The binder covers a mostly helical patch on an HTH arsR-type domain-containing protein from Alphaproteobacteria. The patch brings together two stretches of the target chain, one near its middle and one at its C-terminal end, and mixes nonpolar, polar and charged side chains.

Target sequence: MGCRPSMGSSMQPITPLWEAAEATSVKLRAYAQRQRLMILINLLHGELSVHQLDDATHIGQPALSQQLAMLRSAQLVDSRREAKHVIYSLANDEVRNCVKQIETMFFTA

The binder is a nanobody of 113 residues, numbered sequentially along the chain rather than by an antibody scheme.

Starting sequence: DVQLQASGGGSVQAGGSLRLSCVASQNVSDFTALGWYRQVPGSQRERVALILAKQPQVAGSVEGRFTISRDNAKNSIYLQMNNLKPEDSAVYYCRASSLNDYWGQGTQVTVSS

Computed backbone of the complex, before any changes:
């Protein structure tokens, strides 16, 4: 017995709530991966170079670069060059607040 | 409403040790992250050590030399710094974080060769 999706949007009007929930779901998927969460939580506690992120997360290459690319594409992180290093940070205050809430809700002592 | 008081800085010759202390005005167990950061004039603050999810970690540049710890009974966070080098010279700031971030006032560490 397989699970088939119910009938599509032709049976449900596309409402403003439906569109907001879809957009939010897409954004939440960008957070919801173990390695990406480890990166985001570390960046909540200070800007870090790629080397420093690897030290803190132990993800290793090439996976670390791949996850950073995904986070940048999702606009969750920004980077800037500082001398010979690339420094990563959370993209904006909205993202910072979201990551902080995730930490306080789920990362208990 | 939360106060952090940093102390323990000073001048030391290379190879020496210092222990930084940071006393909080409330239980350090109330925070989700505790850390030490350092800053030289003209540079951004650098994360040196962090306790997150009860796991201590230190920056790679100080691994094997620095250790972060806490003492819940004394509401204190410590940074034990061994085998100090001139490049460790900076103002060191403690930080406690939960929904809000709280910073200590800083304590100067100066390492001479």
């Amino acid at each position: 017995m397989g699970c088939r999706p119910s009938m599509g949007s032709s049976m449900q009007p596309i409402t403003p709530l439906w569109e907001a929930a879809e957009a939010t779901s897409v954004k939440l998927r960008a957070y919801a991966q173990r390695q990406r969460l480890m990166i985001l939580i570390n960046l909540l506690h200070g800007e870090l170079s790629v080397h420093q992120l690897d030290d803190a997360t132990h993800i290793g290459q090439p996976a670390l670069s791949q996850q950073l690319a995904m986070l940048r594409s999702a606009q969750l992180v920004d980077s800037r060059r500082e001398a010979k290093h690339v420094i990563y940070s959370l993209a904006n205050d909205e993202v910072r607040n979201c990551v902080k809430q995730i930490e306080t809700m789920f990362f208990t002592a | 409403d939360v106060q952090l008081q940093a102390s323990g800085g000073g001048s030391v010759q290379a190879g020496g040790s210092l222990r930084l202390s940071c006393v909080a005005s409330q239980n350090v167990s109330d925070f989700t992250a505790l850390g030490w950061y350092r800053q030289v004039p003209g540079s951004q603050r650098e994360r040196v050590a962090l306790i997150l999810a009860k796991q201590p970690q230190v920056a790679g540049s100080v691994e094997g030399r620095f250790t972060i710890s806490r003492d819940n009974a004394k509401n204190s966070i410590y940074l034990q710094m061994n085998n100090l080098k001139p490049e460790d010279s900076a103002v060191y700031y403690c930080r406690a974080s939960s929904l809000n971030d709280y910073w200590g006032q800083g304590t100067q560490v100066t390492v001479s060769s």

At the outset, the binder's Ala33, Arg47, Leu50, Leu52 and Arg95 gather around target His45, while its CDR3 loop reaches target Lys100 and Thr104. Each candidate is built from the best design so far, the working design, and compared with it. Nothing here is measured experimentally: structures and binding effects alike are computational predictions.

## Candidate 1: positions 57 and 99

Threonine in place of Gln57, with methionine in place of Leu99, seems to do nothing to predicted binding. In CDR2, Gln57 only grazes target Asn42 and Ala56, and threonine grazes Ala56 alone. In CDR3, methionine keeps leucine's contact with target Thr104 and also reaches target Gln101, but the pair brings no evident gain. The working design stands.

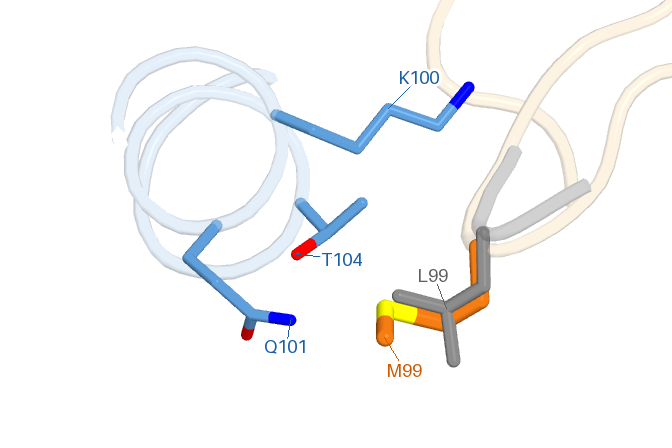
Methionine in place of Leu99 near target Lys100, Gln101 and Thr104, with the old side chain gray, the new one orange and the target's residues blue. Throughout, dashed lines are the polar contacts of just the one model drawn; the text goes by what most predictions agree on, which may be fewer bonds.

## Candidate 2: position 98

With tryptophan in place of Ser98, the prediction is that the binder holds the target less well. Serine's backbone hydrogen-bonds to target Lys100, whereas the variant cannot be placed reliably. The large ring may be hard to accommodate in CDR3 as the design stands, and it is not kept.

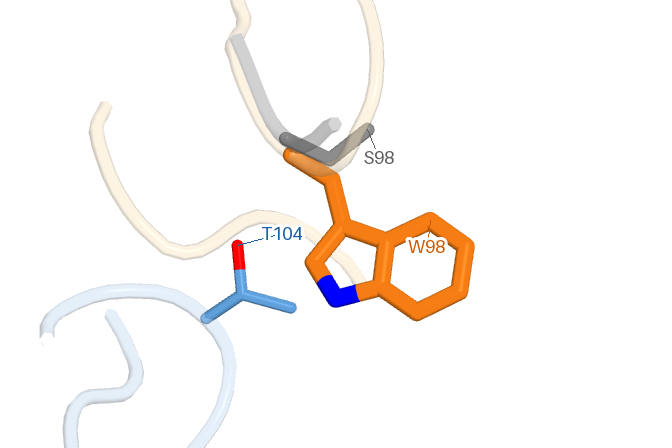
Tryptophan in place of Ser98, with target Thr104.

## Candidate 3: positions 33 and 99

Carrying tyrosine in place of Ala33 and glutamine in place of Leu99, the binder is impaired in predicted binding. Ala33, in CDR1, lies against target His45, and Leu99 against target Thr104. The variant's position is uncertain. Crowding at the histidine is plausible, but either substitution could be responsible, and both are dropped.

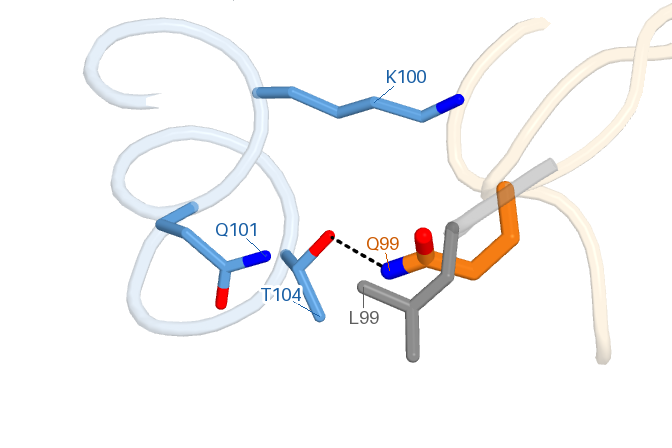
Glutamine in place of Leu99, with target Lys100, Gln101 and Thr104.

## Candidate 4: positions 28 and 98

Isoleucine in place of Val28, with threonine in place of Ser98, appears to leave predicted binding where it is. Neither residue at CDR1 position 28 makes lasting contact with the target. Threonine trades the backbone hydrogen bond at 98 for light brushes with target Lys100 and Thr104. Neither substitution is retained.

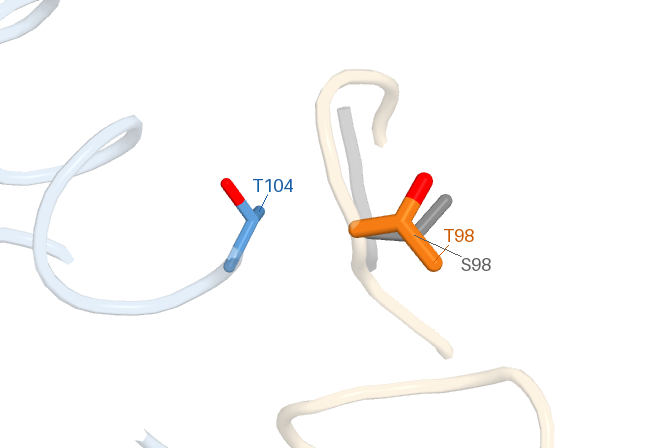
Threonine in place of Ser98, with target Thr104.

## Candidate 5: position 98

For methionine in place of Ser98, the model predicts weaker binding. No dependable arrangement emerges to succeed the one in which serine's backbone bonds to target Lys100, so the contacts cannot tell us why. Serine stays.

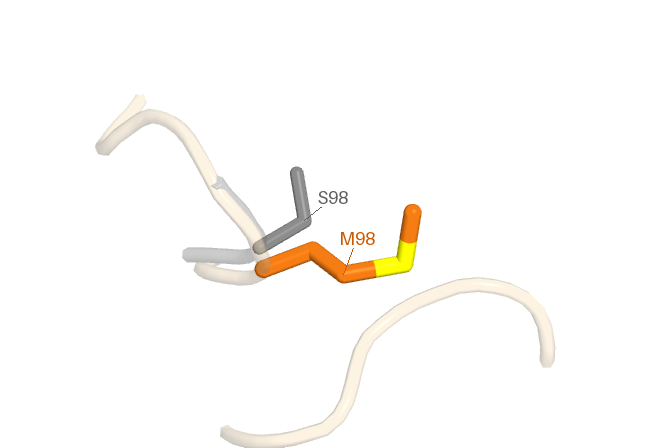
Methionine in place of Ser98, with no target residue close enough to be drawn.

## Candidate 6: position 50

With histidine in place of Leu50, the binder is expected to bind less well than the working design. This CDR2 leucine rests against target His45, and the variant has no trustworthy placement. A flat, polar ring may be a poor match for a spot filled by a branched hydrocarbon. Leucine remains.

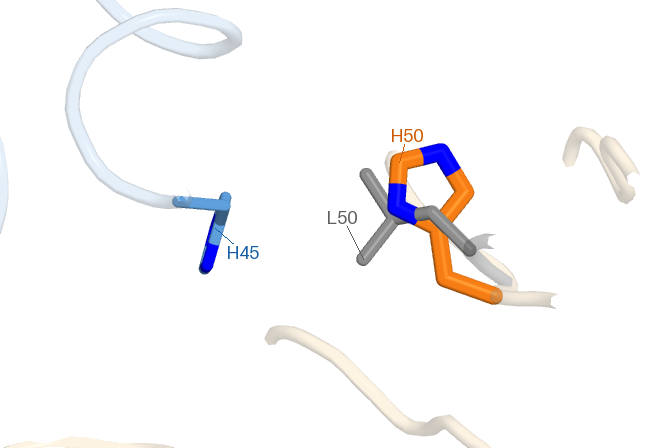
Histidine in place of Leu50, with target His45.

## Candidate 7: positions 53 and 98

Tyrosine in place of Ala53, with tryptophan in place of Ser98, seems to help predicted binding. Ala53, in CDR2, has no regular partner, but tyrosine hydrogen-bonds to target Glu103 and lies against target Phe107. Tryptophan keeps the backbone bond to target Lys100 and adds contact with target Glu103 and Ala109.

The binder also shifts. Its Thr32 meets target Ala109, its Leu52 touches target Asn42, and its Gln57 hydrogen-bonds to that asparagine. It gives up the hydrogen bond from Thr32 to target Glu103, one from Arg47 to target Asn42, and the salt bridge from Asp101 to target Lys100.

Recall that tryptophan alone is unfavorable in candidate 2. Perhaps the shifted arrangement gives its ring a surface to cover. The pair enters the working design together.

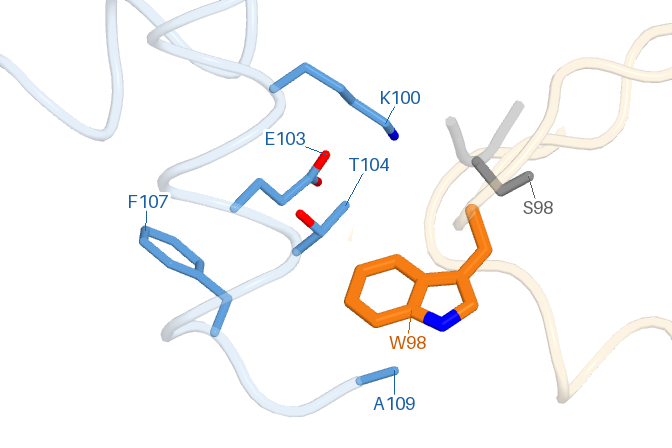
Tryptophan in place of Ser98, with target Lys100, Glu103, Thr104, Phe107 and Ala109.

## Candidate 8: position 97

With tyrosine in place of Ser97, the prediction is tighter binding. By now this CDR3 serine only skims target His45 and Lys100. Tyrosine lays its ring against His45 and hydrogen-bonds to target Glu103, linking the two stretches of the patch. That apparently outweighs the losses: binder Arg47 gives up its bond to the backbone of target Asn42 and its packing against His45, and binder Trp98 its backbone bond to Lys100. Tyr97 is carried forward.

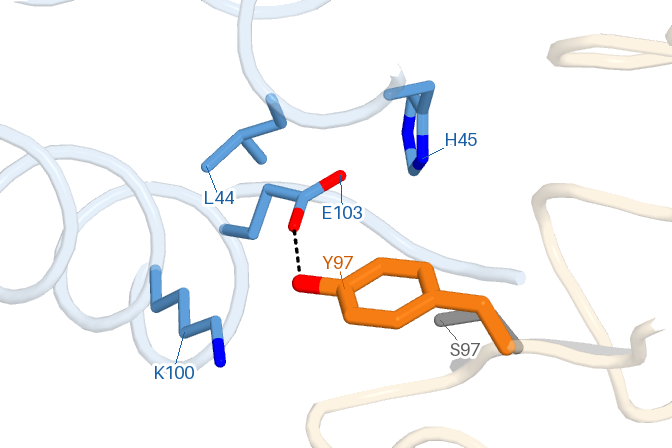
Tyrosine in place of Ser97, with target Leu44, His45, Lys100 and Glu103.

## Candidate 9: position 52

Carrying glutamate in place of Leu52, the binder is severely impaired in predicted binding. This CDR2 leucine nestles against target Ile41, Asn42 and His45, while the variant finds no convincing fit. Burying a charge there without a clear partner is probably costly. The substitution is discarded.

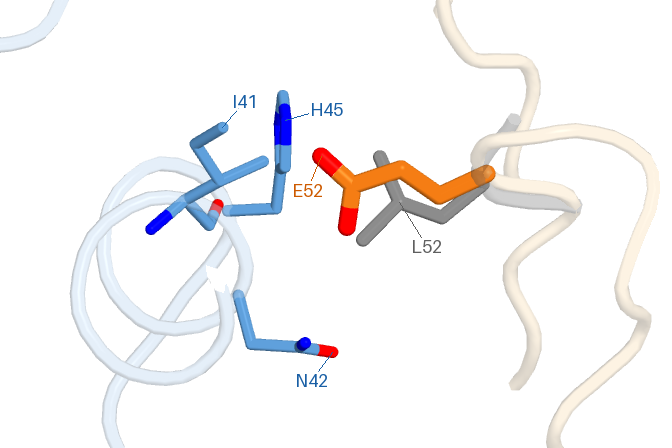
Glutamate in place of Leu52, laid onto the earlier design's pose, with target Ile41, Asn42 and His45.

## Candidate 10: position 52

Threonine in place of Leu52 seems to hurt predicted binding badly. Threonine still touches target His45 and even hydrogen-bonds to target Asn42, but it no longer reaches target Ile41, and binder Arg47 loses contact with target Leu48. The new bond apparently cannot repay the loss of nonpolar bulk, so leucine stays.

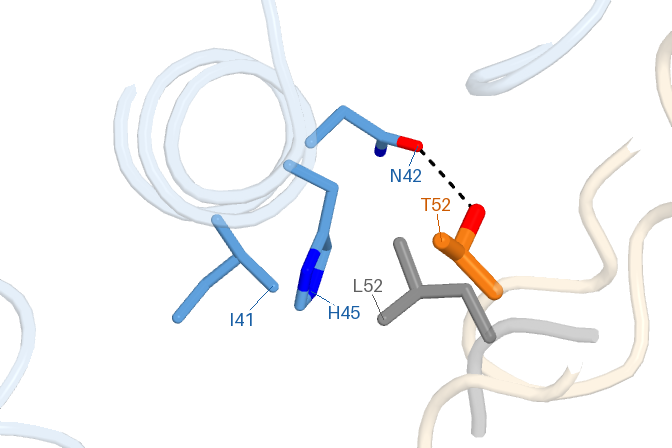
Threonine in place of Leu52, with target Ile41, Asn42 and His45.

## Candidate 11: position 33

For glycine in place of Ala33, the model predicts far weaker binding. Alanine's methyl group sits against target His45, and without it the binder's placement becomes uncertain. Glycine both removes that contact and loosens the backbone, and either could matter. Alanine is kept.

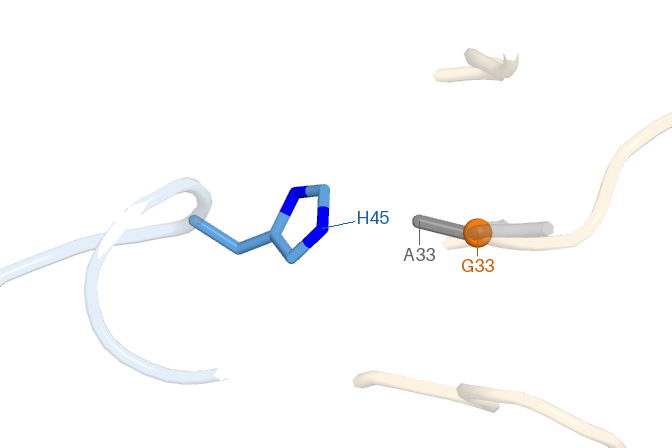
Glycine in place of Ala33, laid onto the earlier design's pose, with target His45.

## Candidate 12: position 98

With serine in place of Trp98, the binder is expected to bind less well. Tryptophan covers target Glu103 and Ala109, whereas serine makes no lasting contact, and binder Thr32 also loses touch with Ala109. This reversal isolates the tryptophan: alongside Tyr53 and Tyr97 it contributes, although it is a liability in the starting design. It stays.

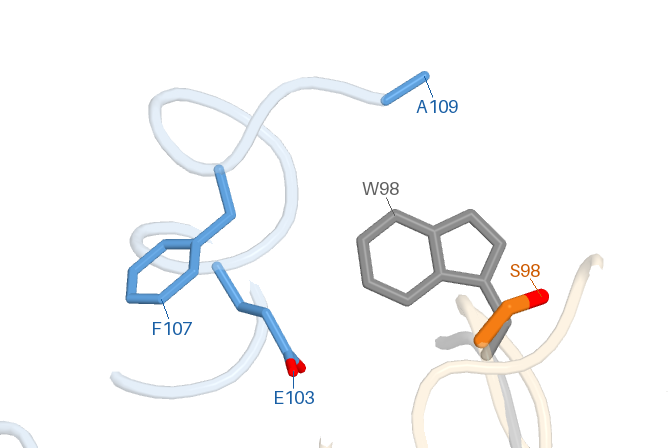
Serine in place of Trp98, with target Glu103, Phe107 and Ala109.

## Candidate 13: position 52

Serine in place of Leu52 appears to do great harm to predicted binding. Leucine's contacts with target Ile41, Asn42 and His45 give way to a complex that cannot be modelled with confidence. Serine is uncharged, so charge alone cannot explain the results at this position. Glutamate, threonine and serine all lack leucine's hydrophobic bulk, which is the likelier common cause. Leucine is retained.

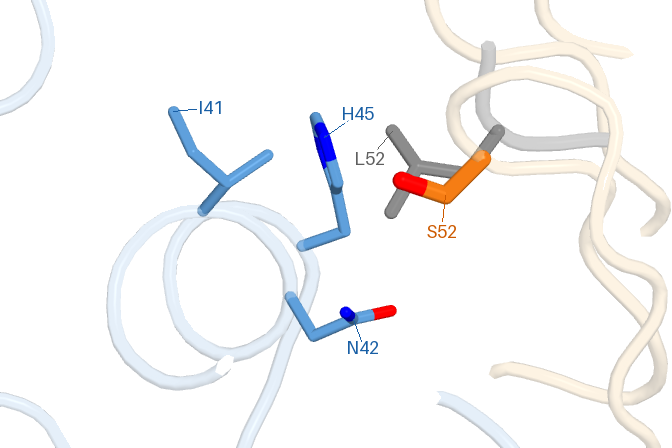
Serine in place of Leu52, with target Ile41, Asn42 and His45.

## Candidate 14: position 97

With glycine in place of Tyr97, the prediction is much weaker binding. The ring's contact with target His45 and the hydrogen bond to target Glu103 both vanish, and binder Ala33 comes away from His45 too. Binder Trp98 regains its backbone bond to target Lys100, evidently poor compensation. The tyrosine may help seat its neighbors as well as itself, and it remains.

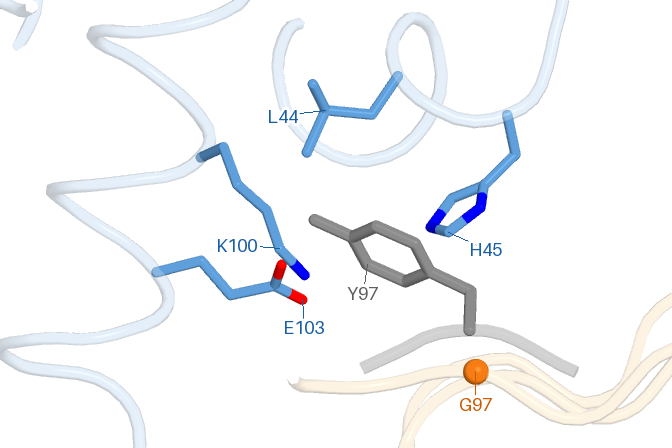
Glycine in place of Tyr97, with target Leu44, His45, Lys100 and Glu103.

## Candidate 15: position 32

Carrying serine in place of Thr32, the binder is improved in predicted binding. The substitution removes a methyl group from CDR1 and preserves the hydroxyl. Both residues lie against target Ala109, so the contacts do not explain the gain. Ser32 joins the working design.

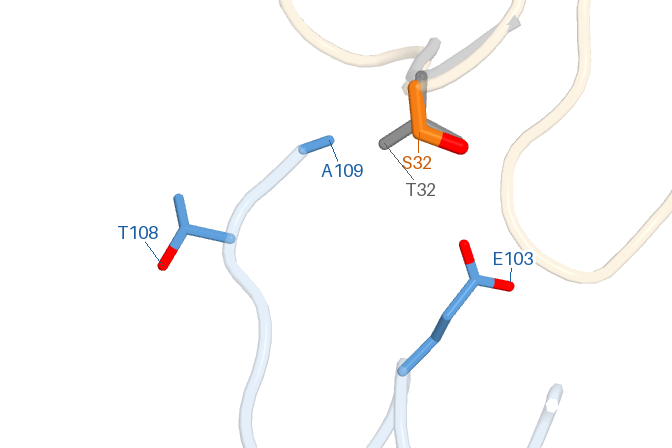
Serine in place of Thr32, with target Glu103, Thr108 and Ala109.

## Candidate 16: position 54

Arginine in place of Lys54 seems to make no real difference to predicted binding. This CDR2 lysine now has no regular contact with the target, and arginine only brushes target Ala109, while binder Arg47 picks up a contact with target Gly46. Exchanging positive side chains at the fringe apparently matters little. Lysine stays.

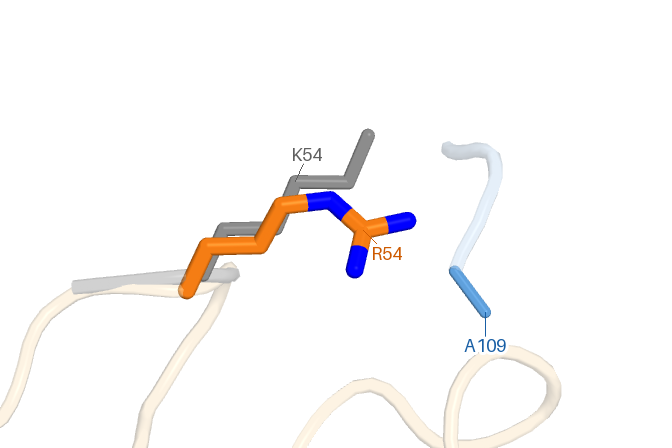
Arginine in place of Lys54, with target Ala109.

## Candidate 17: position 99

For serine in place of Leu99, the model predicts stronger binding. Leucine leans on target Thr104, whereas serine hydrogen-bonds through its backbone to target Lys100. Nearby, binder Trp98 takes up contact with Thr104, binder Tyr53 settles against target Glu103, and binder Ser32 hydrogen-bonds to that glutamate. Since the bond at 99 uses the backbone, the small side chain probably helps by letting the loop sit closer. Ser99 is carried forward.

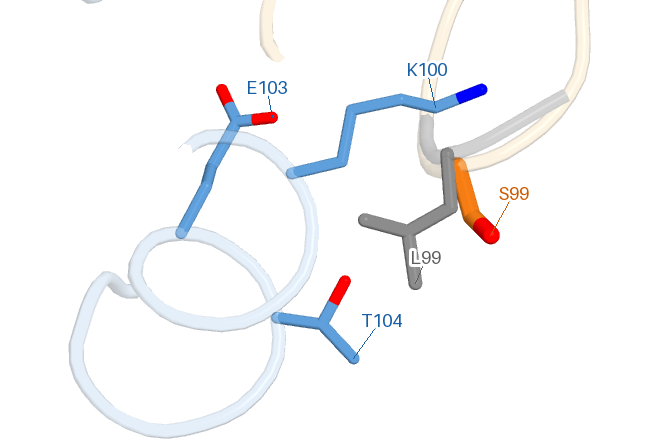
Serine in place of Leu99, with target Lys100, Glu103 and Thr104.

## Candidate 18: position 99

With isoleucine in place of Ser99, the binder is expected to lose affinity. Isoleucine restores a leucine-like contact with target Thr104 but forfeits the backbone bond to target Lys100. This supports the inference that the bond, and the loop shape allowing it, are worth more here than nonpolar contact. Serine remains.

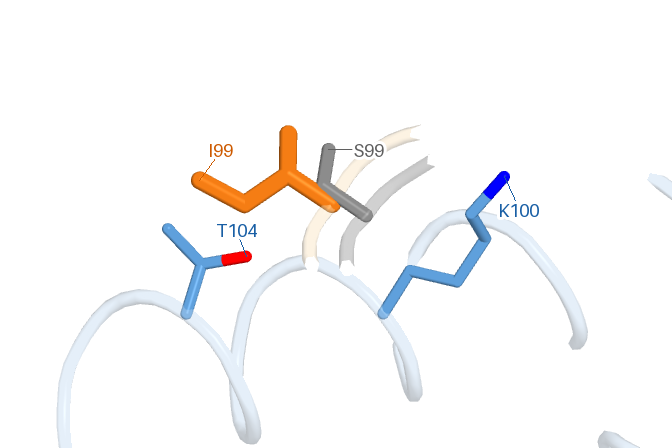
Isoleucine in place of Ser99, with target Lys100 and Thr104.

## Candidate 19: position 95

Lysine in place of Arg95 appears to leave predicted binding about the same. Both long CDR3 side chains donate a hydrogen bond to target His45. Binder Tyr37 replaces binder Arg47 in bonding to that histidine's backbone, and binder Tyr97 trades packing against target Lys100 for packing against target Glu103. The exchanges seem to balance, and arginine is kept.

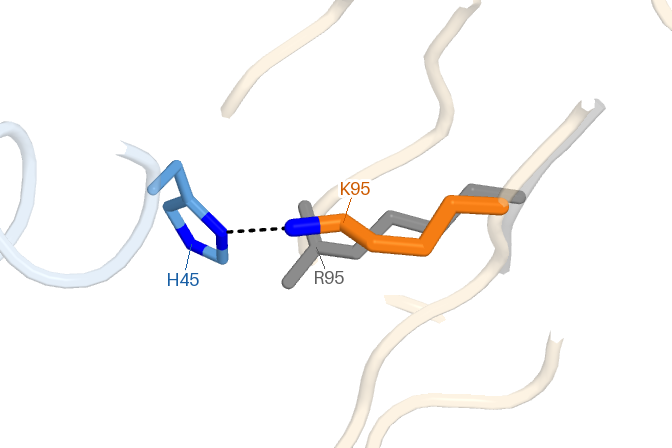
Lysine in place of Arg95, with target His45.

## The resulting design

The best design overall is candidate 17, which differs from the start at Ser32, Tyr53, Tyr97, Trp98 and Ser99. It is predicted to bind far better than the starting nanobody, and its interface is modelled with confidence.

Final sequence: DVQLQASGGGSVQAGGSLRLSCVASQNVSDFSALGWYRQVPGSQRERVALILYKQPQVAGSVEGRFTISRDNAKNSIYLQMNNLKPEDSAVYYCRAYWSNDYWGQGTQVTVSS

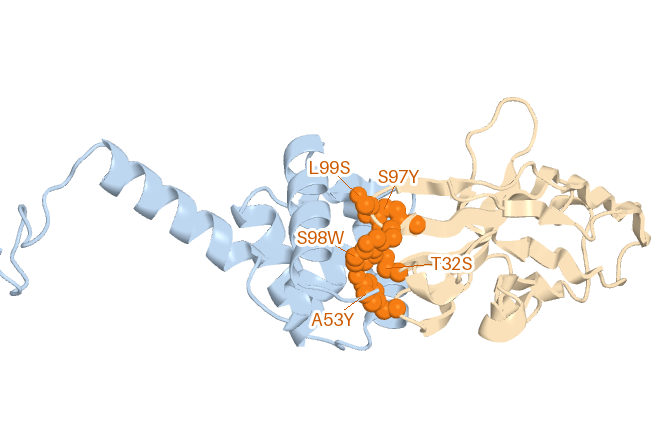
The whole final complex, with the target pale blue, the binder pale orange and the side chains that differ from the start as orange spheres.

## What this target wants

The predictions favor a close enclosure of target His45. On the binder, that means alanine at 33, leucines at 50 and 52, tyrosine at 97, and a long hydrogen-bond donor at 95, where arginine and lysine serve about equally. Leu52 also covers target Ile41 and Asn42, while framework Arg47 bonds to the histidine's backbone and Gln57 to Asn42.

At the target's C-terminal end, the predictions favor aromatic rings and hydroxyl groups. Binder Ser32, Tyr53 and Tyr97 all hydrogen-bond to target Glu103, and Tyr53 and Trp98 cover target Phe107. Tyr53 is never tested alone, and Trp98 is favored only in designs that contain it. Position 99 does best with a small serine whose backbone reaches target Lys100.

The predictions argue against polar or charged residues at 52, histidine at 50, glycine at 33 or 97, and a branched hydrophobic side chain at 99. They also warn against tryptophan or methionine at 98 without the supporting substitutions. The conservative exchanges tried at 28, 54 and 57 show no sign of a benefit.